Interviewer: The target is the bacterial Clp protease adapter ClpS: MANEFEVELDNDVKLEEPKKYKVFLLNDDYSTMDFVIDVLVKVFRKSQDEAAQIMLNIHNKGKELCGVYTHEIAATKVAQVTTMAREKGFPLKAIMEEE

The starting antibody Fv is: VH: EVQLVQSGAEVKKPGSSVKVSCKASGYTEKYAIDSWVRQAPGQGLEWMGEIIPTFQTTYYAQKFQGRVTITADESTSTAYMELSSLRSEDTAVYYCARVESNRKAIMYWGQGTLVTVSS VL: NFMLTQPHSVSESPGKTVTISCTRSSGSIEDKTVQWYQQRPGSAPTTVIYRNNERPSGVPDRFSGSIDSSSNSASLTISGLKTEDEADYYCQSKGYGYSTRVFGGGTKLTVL

In silico complex, binder last:
């Protein structure tokens, strides 16, 4: 009800769009290539081929963009990476920054 | 369980090139890395570079940049190292080595290929 | 750009324990994993330790590895020394740049 009225009454969506955050994975010397790919598939919903390419980019560049989300979703992705990494004993880190 | 078998010893003249092959048999990870290490007589191990065959991406030690070319043919499970503009100090045993991506470490070594550079 | 420094040689009697050090000149020893290789005379190297302290299948548990952050070094420890342990030992870690591998100078172990 209220959402439908708000959408119809205010067409200036640009001023009310939520802030977006980039989420990156950071390279380290302990997390295996297969684990990084598994995180990219399960947390970031990448295909196997996309995940492999992002993993190579992390290896080569030190970090790579994994997705852009609203603040709450980005924070959830960072937490999911941390949880998966700790369960396997890997130090893989994710960071988020405002776009 | 992985075996790495290298091509035979070579004698080369200064200024020429050498191409050493390394054929892998047994289990191969999808993202396995083929690394090359040499050892001059009486000296230690020296990393030259490596390739990730799945991506055809190469990495070279700065000392060898411009003289070394590392390639791989996935269809034959064979990696190659070519060293150009040979000099007497390139006389060494050249090893291929398999890096397991799940361990991020060299786990298997070839038998070595002696390359002698002499006039 | 960094170096891994090992003693040139060590010796010890059969049945005893030896420790071979590997000191990193710059950057933290904790940041990159350390591998250890054994090379018997006339033979190719073999991996005896990877990821600081893990053994490949077939390597006896008398081989162990450790890291000491205070001295910025790694160590290979061989207990219950046997005459077949007489070999050169190399440490290796990753250095500056993409996939750059750096070897220590090597340590000759003599079992007297």
């Amino acid at each position: 009800m209220a959402n439908e009225f708000e959408v119809e009454l205010d067409n200036d969506v640009k001023l009310e769009e939520p802030k977006k955050y980039k989420v990156f994975l950071l390279n380290d010397d302990y997390s295996t290539m297969d684990f990084v790919i598994d995180v990219l598939v399960k947390v970031f919903r990448k295909s196997q081929d996309e995940a492999a390419q992002i993993m190579l980019n992390i290896h080569n560049k030190g970090k790579e963009l994994c997705g852009v989300y609203t603040h709450e979703i980005a924070a959830t992705k960072v937490a999911q990476v941390t949880t998966m990494a700790r369960e396997k004993g890997f130090p893989l880190k994710a960071i988020m920054e405002e776009e | 369980e992985v075996q790495l078998v290298q091509s035979g010893a070579e004698v080369k003249k200064p200024g020429s090139s050498v191409k050493v092959s390394c054929k892998a048999s047994g289990y191969t990870e999808k993202y396995a890395i083929d690394s090359w290490v040499r050892q001059a007589p009486g000296q230690g191990l020296e990393w030259m570079g490596e390739i990730i065959p799945t991506f055809q991406t190469t990495y070279y030690a700065q000392k060898f940049q411009g003289r070394v070319t590392i390639t791989a043919d996935e269809s034959t499970s064979t990696a190659y190292m070519e060293l150009s503009s040979l000099r007497s100090e390139d006389t060494a045993v050249y090893y291929c080595a398999r890096v397991e991506s799940n361990r991020k470490a060299i786990m298997y070594w070839g038998q070595g290929t002696l390359v002698t550079v002499s006039s | 750009n960094f170096m891994l420094t090992q003693p040139h040689s060590v010796s010890e009697s059969p049945g005893k324990t030896v420790t071979i050090s590997c000191t990193r000149s710059s950057g933290s020893i904790e940041d990159k994993t350390v591998q250890w290789y054994q090379q018997r005379p006339g033979s190719a190297p073999t991996t005896v330790i990877y990821r600081n302290n893990e053994r490949p299948s077939g390597v006896p548990d008398r081989f162990s590895g450790s890291i000491d952050s205070s001295s910025n070094s790694a160590s290979l420890t061989i207990s219950g020394l046997k005459t077949e342990d007489e070999a050169d030992y190399y440490c290796q870690s990753k250095g500056y740049g993409y996939s750059t591998r750096v070897f220590g100078g090597g340590t000759k172990l003599t079992v007297l």

Where do they meet?

Designer: Every structure and outcome here is computed, with nothing measured. Numbering is sequential along each chain; antibody residues are marked heavy or light, and the rest are the target's.

Heavy Tyr31 and heavy Phe55 cover a hydrophobic helical patch formed by Ile37, Ala52, Met55 and Leu56, while heavy Tyr59 hydrogen-bonds to Asn60. In a target loop, Asp29 takes hydrogen bonds from light Thr33 and a salt bridge from light Lys94.

Interviewer: With that as the working design, how does heavy p.Ser101Arg + light p.Asp31Gln fare?

Designer: It ranks lower. Heavy Arg101 rests against Met33 as the serine does, and light 31 still only grazes Asp29 and Tyr30. These contacts don't explain the drop.

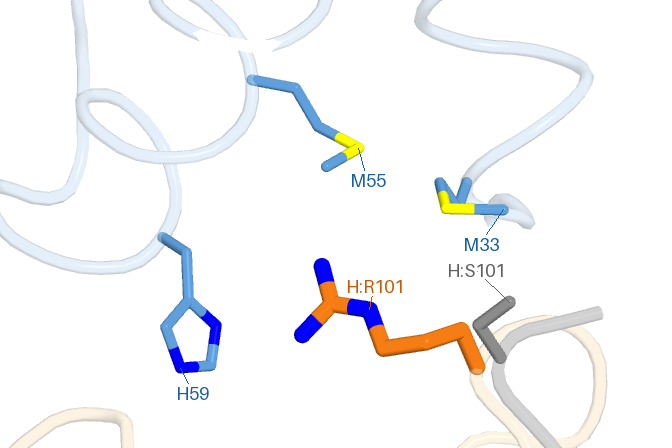
Heavy p.Ser101Arg is shown with the old side chain gray, the new one orange, and target Met33, Met55 and His59 blue. Throughout, dashed lines are the polar contacts of just the one model drawn; the text follows the consensus of the predictions, so the two can differ.

Interviewer: What about heavy p.Ile33Phe + heavy p.Asn102His?

Designer: The pair is predicted to be tolerated, without an advantage, so it isn't kept. The larger heavy Phe33 packs against Met33 and His59, but heavy His102 gives up the asparagine's hydrogen bond to Asp34. Added packing, here and elsewhere, may offset that loss.

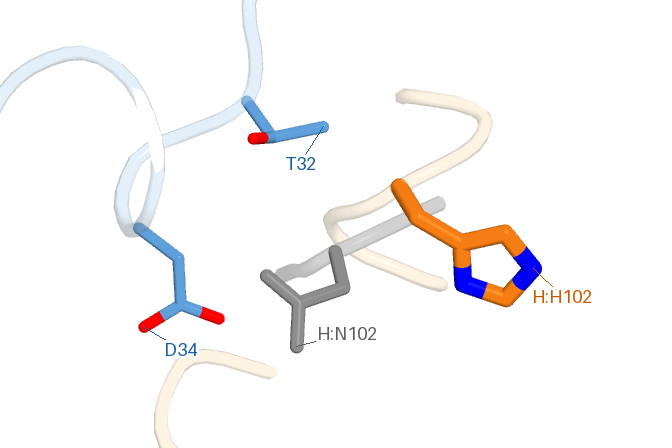
Heavy p.Asn102His appears with target Thr32 and Asp34.

Interviewer: And heavy p.Tyr31Ile + heavy p.Phe55Ile + heavy p.Asn102Tyr?

Designer: Predicted affinity falls sharply, and the antibody cannot be placed reliably. This candidate removes both rings from the hydrophobic patch, along with the asparagine that bonds to Asp34. Branched isoleucines may cover the patch poorly, but no single replacement can be blamed.

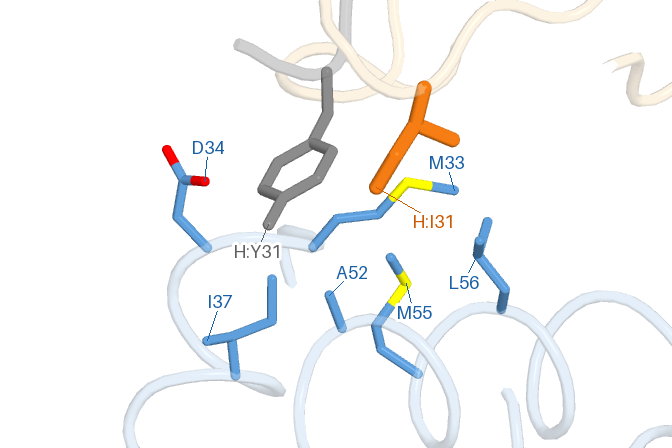
Heavy p.Tyr31Ile is drawn with target residues including Ile37 and Ala52.

Interviewer: What comes of heavy p.Ile33Asn + heavy p.Phe55Tyr + heavy p.Tyr59Phe?

Designer: The modelled interaction gets weaker. Heavy Tyr55 keeps the phenylalanine's partners and heavy 33 stays marginal, but heavy Phe59 lacks the hydroxyl that bonds to Asn60. Packing on Ile37 and Met33 and the bond to Asp34 also go, so the cost may be spread out.

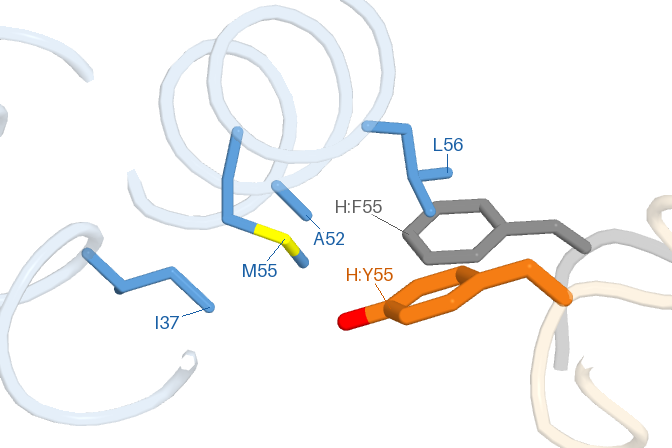
Heavy p.Phe55Tyr appears with target Ile37, Ala52, Met55 and Leu56.

Interviewer: How about heavy p.Phe55Trp + heavy p.Lys104Arg + light p.Thr33Arg?

Designer: By the model, it is far less likely to bind, and no dependable arrangement emerges. In the working design, heavy Lys104 bonds to the backbone of Asp28 and Ser31, and light Thr33 holds Asp29. All three replacements enlarge residues already in contact, so crowding is plausible.

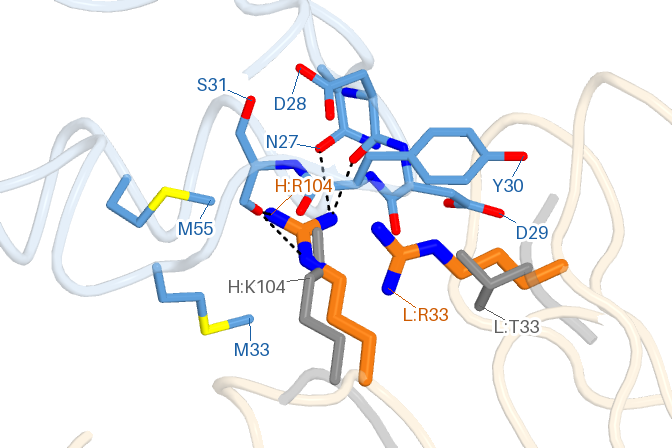
Heavy p.Lys104Arg + light p.Thr33Arg are shown with target residues including Asp28, Asp29 and Ser31.

Interviewer: Where does heavy p.Tyr31Leu + light p.Arg51Tyr rank?

Designer: Lower. In CDR-H1, the tyrosine's packing against Ile37 and Ala52 gives way to glancing contacts, perhaps because leucine has less reach. Light 51 only brushes the target with either side chain.

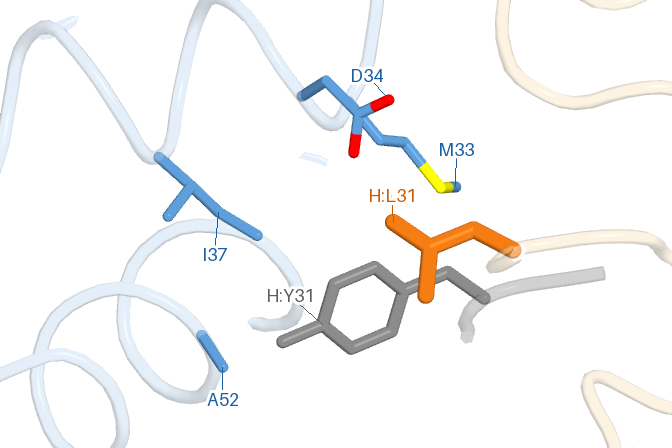
Heavy p.Tyr31Leu is drawn with target Met33, Asp34, Ile37 and Ala52.

Interviewer: And light p.Glu30Leu + light p.Thr33Tyr?

Designer: That is predicted to be very damaging, leaving no trustworthy structure. Both positions lie in CDR-L1, where light Glu30 bonds to Tyr30 through its backbone and light Thr33 bonds to Asp29 through backbone and side chain. A bulky tyrosine probably cannot place its hydroxyl where threonine does.

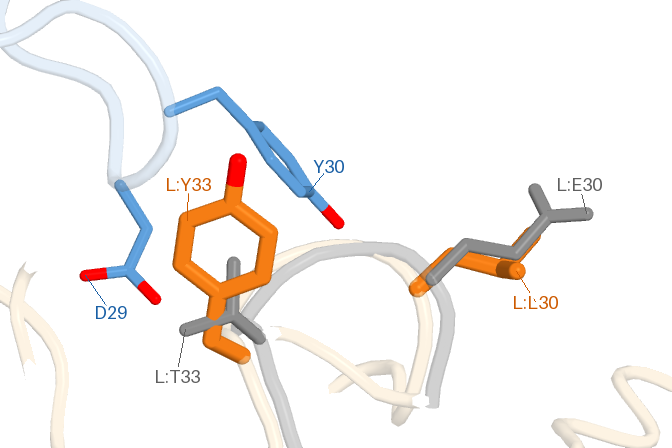
Light p.Glu30Leu + light p.Thr33Tyr appear with target Asp29 and Tyr30.

Interviewer: What does heavy p.Tyr31Leu + light p.Asn52Ser do?

Designer: Predicted affinity falls. The leucine again makes only faint contact, heavy Asn102 loses its bond to Asp34, and light 52 stays peripheral. Two weaker candidates share this leucine, which suggests the ring matters, though neither isolates it.

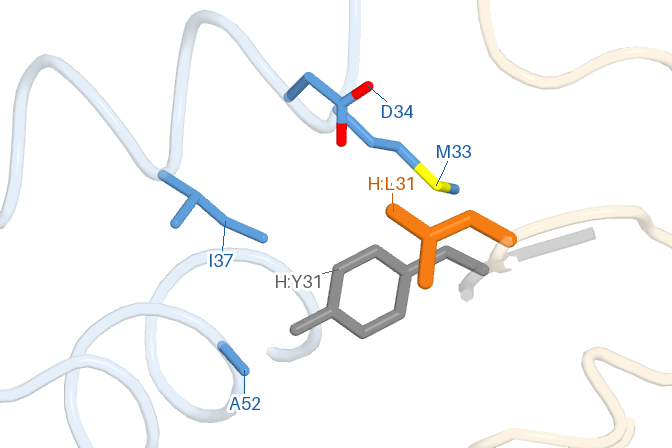
Target Met33, Asp34, Ile37 and Ala52 accompany heavy p.Tyr31Leu.

Interviewer: And light p.Glu30Gly alone?

Designer: The ranking holds about level, and the starting sequence remains the working design. The backbone bond to Tyr30 disappears at little apparent cost. That points toward light Tyr33 as the earlier problem, although glycine is no direct test of leucine.

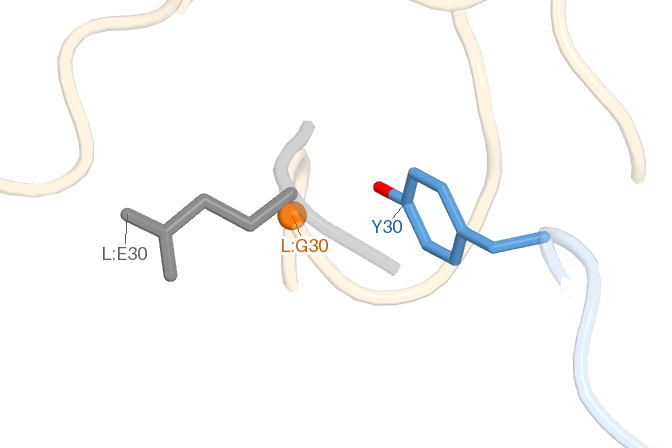
Light p.Glu30Gly is shown with target Tyr30.

Interviewer: How does heavy p.Asn102Glu + light p.Lys32Arg + light p.Gly97Ile fare?

Designer: The modelled interaction gets stronger, and this becomes the working design. Heavy Glu102 trades the Asp34 bond for packing against Thr32. Light Arg32 adds a salt bridge to Asp29, its guanidinium suiting a carboxylate that the lysine merely lies against. Light Ile97 reaches Lys61, where glycine offers no steady contact, and neighbouring light Tyr98 gains a backbone bond to Asn60. The credit can't be divided.

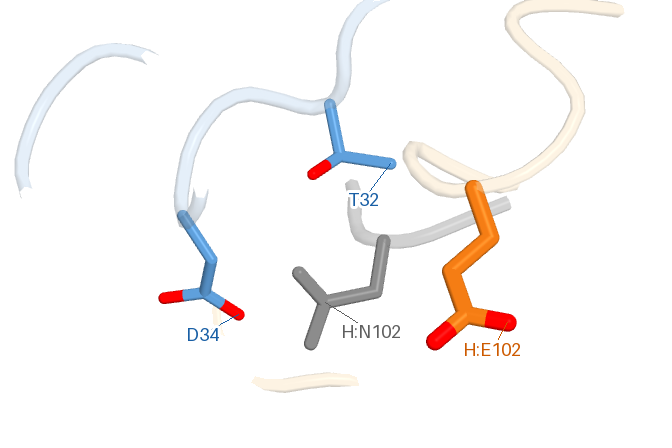
Heavy p.Asn102Glu is drawn with target Thr32 and Asp34.

Interviewer: What about light p.Ser99Thr?

Designer: It ranks higher and is carried forward. In CDR-L3, serine hydrogen-bonds to His59, whereas threonine packs against His59 and Asn60 and bonds to the latter. Light Tyr98 also gains contact with Asn27, Lys61 and Gly62, so the extra methyl may help seat the loop.

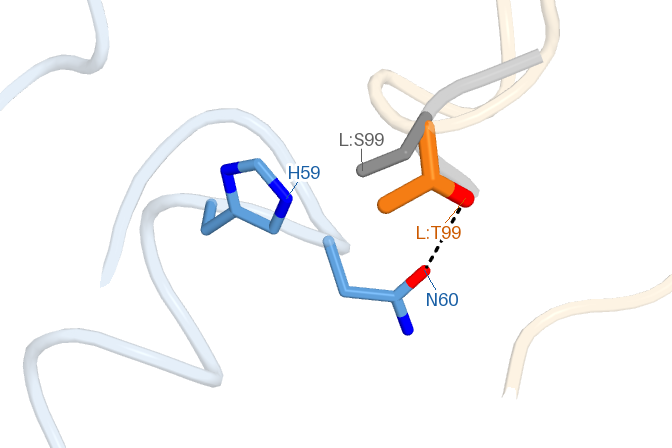
Light p.Ser99Thr appears with target His59 and Asn60.

Interviewer: And light p.Tyr98Gly?

Designer: Predicted affinity is about unchanged, and the tyrosine stays. Glycine keeps the backbone bond to Asn60 but loses the ring's packing. Light Lys94 also loses its salt bridge, while heavy Lys104 gains contact with Tyr30. The backbone may matter more here than the ring.

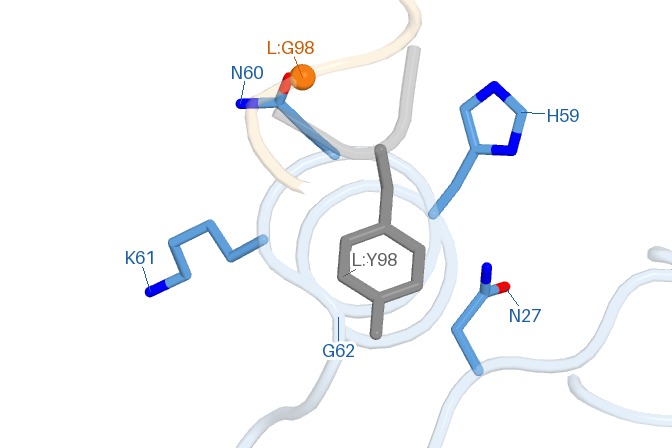
Light p.Tyr98Gly is shown with target Asn27 and His59 through Gly62.

Interviewer: What follows from heavy p.Ser101Asp + heavy p.Lys104His?

Designer: The pair is predicted to be advantageous and joins the working design. In CDR-H3, serine by now only skims Thr32 and Met33; aspartate packs against both and hydrogen-bonds to the Met33 backbone. Histidine gives up lysine's bond to Asp28 but keeps the one to Ser31, lying against Asp29, Tyr30 and Ser31. A closer fit may explain the gain, though neither replacement is isolated.

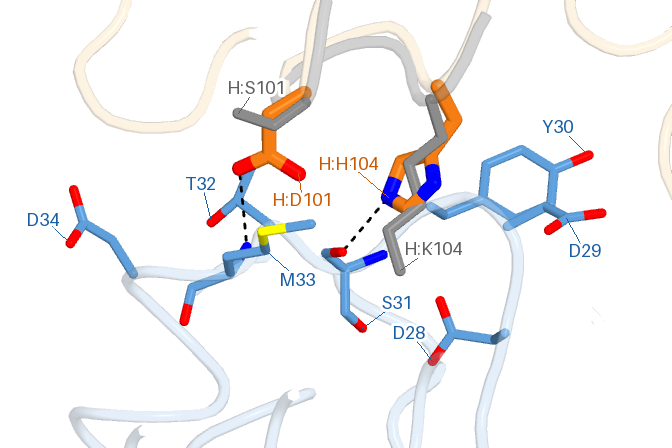
Heavy p.Ser101Asp + heavy p.Lys104His appear with target Asp28 through Asp34.

Interviewer: How about light p.Thr33Tyr + light p.Arg51Asn?

Designer: It ranks far lower, with no reliable placement. It replaces both the threonine holding Asp29 and an arginine that now rests on Tyr30. Light Tyr33 is again the suspect, though it never appears alone.

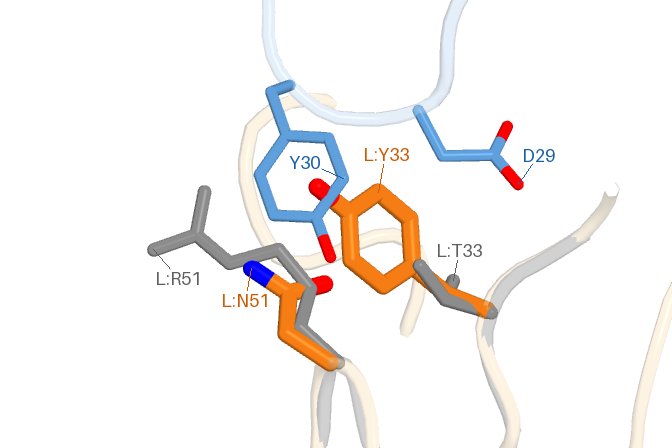
Light p.Thr33Tyr + light p.Arg51Asn are overlaid on the working design's pose, with target Asp29 and Tyr30.

Interviewer: And heavy p.Ile52Leu + light p.Arg51Asn + light p.Thr99Ala?

Designer: The modelled interaction gets much weaker. Heavy Leu52 packs against Met33 and light Asn51 still meets Tyr30, but the small light Ala99 no longer reaches Asn60, and light Arg32 loses its salt bridge to Asp29. Those losses may outweigh the new packing.

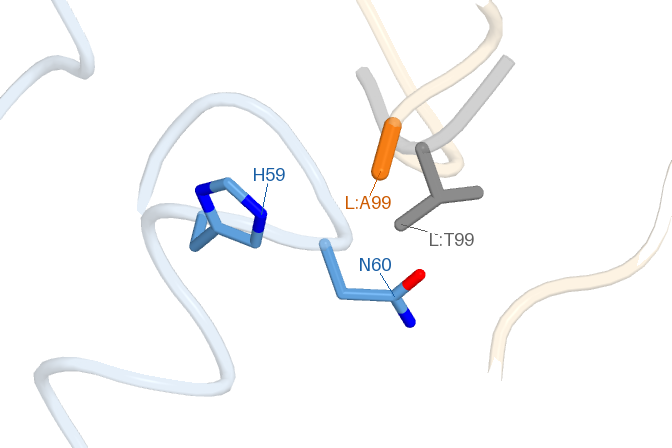
Light p.Thr99Ala is drawn with target His59 and Asn60.

Interviewer: What of light p.Arg51Tyr + light p.Lys94Asp?

Designer: Predicted affinity falls steeply. Light Tyr51 adds a hydrogen bond to the Tyr30 backbone, and other bonds appear elsewhere. However, light Asp94 puts a negative charge beside Asp29 in place of a salt bridge, making repulsion the likeliest cause.

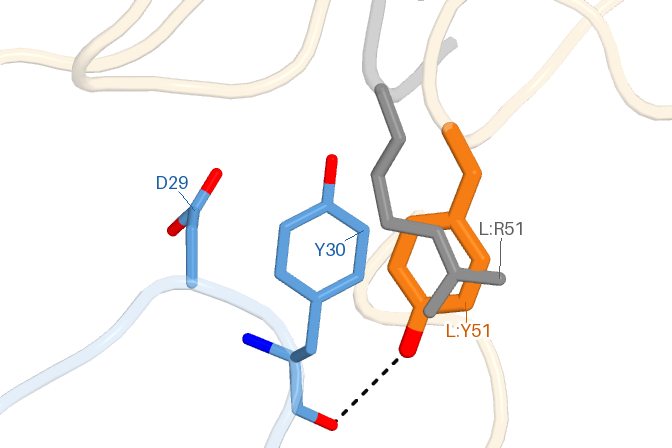
Light p.Arg51Tyr appears with target Asp29 and Tyr30.

Interviewer: Which candidate ranks highest overall?

Designer: The one carrying heavy p.Ser101Asp + heavy p.Asn102Glu + heavy p.Lys104His + light p.Lys32Arg + light p.Gly97Ile + light p.Ser99Thr. It ranks far above the start, with a confidently predicted interface.

Its sequence is: VH: EVQLVQSGAEVKKPGSSVKVSCKASGYTEKYAIDSWVRQAPGQGLEWMGEIIPTFQTTYYAQKFQGRVTITADESTSTAYMELSSLRSEDTAVYYCARVEDERHAIMYWGQGTLVTVSS VL: NFMLTQPHSVSESPGKTVTISCTRSSGSIEDRTVQWYQQRPGSAPTTVIYRNNERPSGVPDRFSGSIDSSSNSASLTISGLKTEDEADYYCQSKGYIYTTRVFGGGTKLTVL

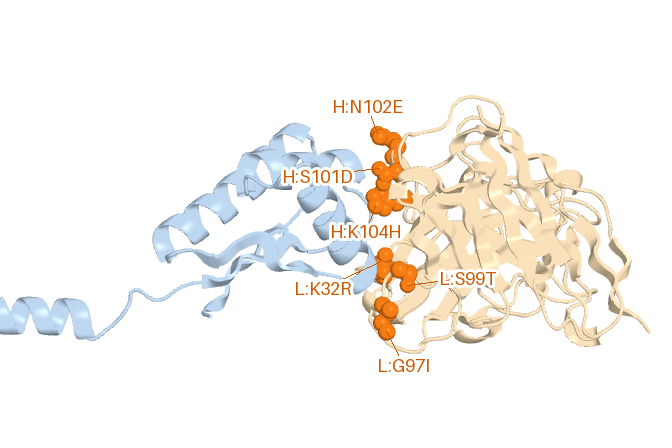
The final complex shows the target pale blue, the antibody pale orange, and side chains differing from the start as orange spheres.

Interviewer: So what does this target want from a binder?

Designer: Around Asp29, the predictions favor a small hydrogen-bonding residue, light Thr33, supported by positive charges from light Arg32 and light Lys94. On the helices they favor aromatics: heavy Phe55 against Ala52, Met55 and Leu56, heavy Tyr31 against Met33 and Asp34, and heavy Tyr59 against His59 and Asn60, which light Thr99 also contacts. In CDR-H3 they favor polar side chains that both pack and bond to the target backbone, as heavy Asp101 and heavy His104 do together.

Light 30 and light 98 each tolerate glycine. Judging from combined replacements, the predictions disfavor bulk at light 33, aliphatic residues at heavy 31, alanine at light 99 and a negative charge facing Asp29.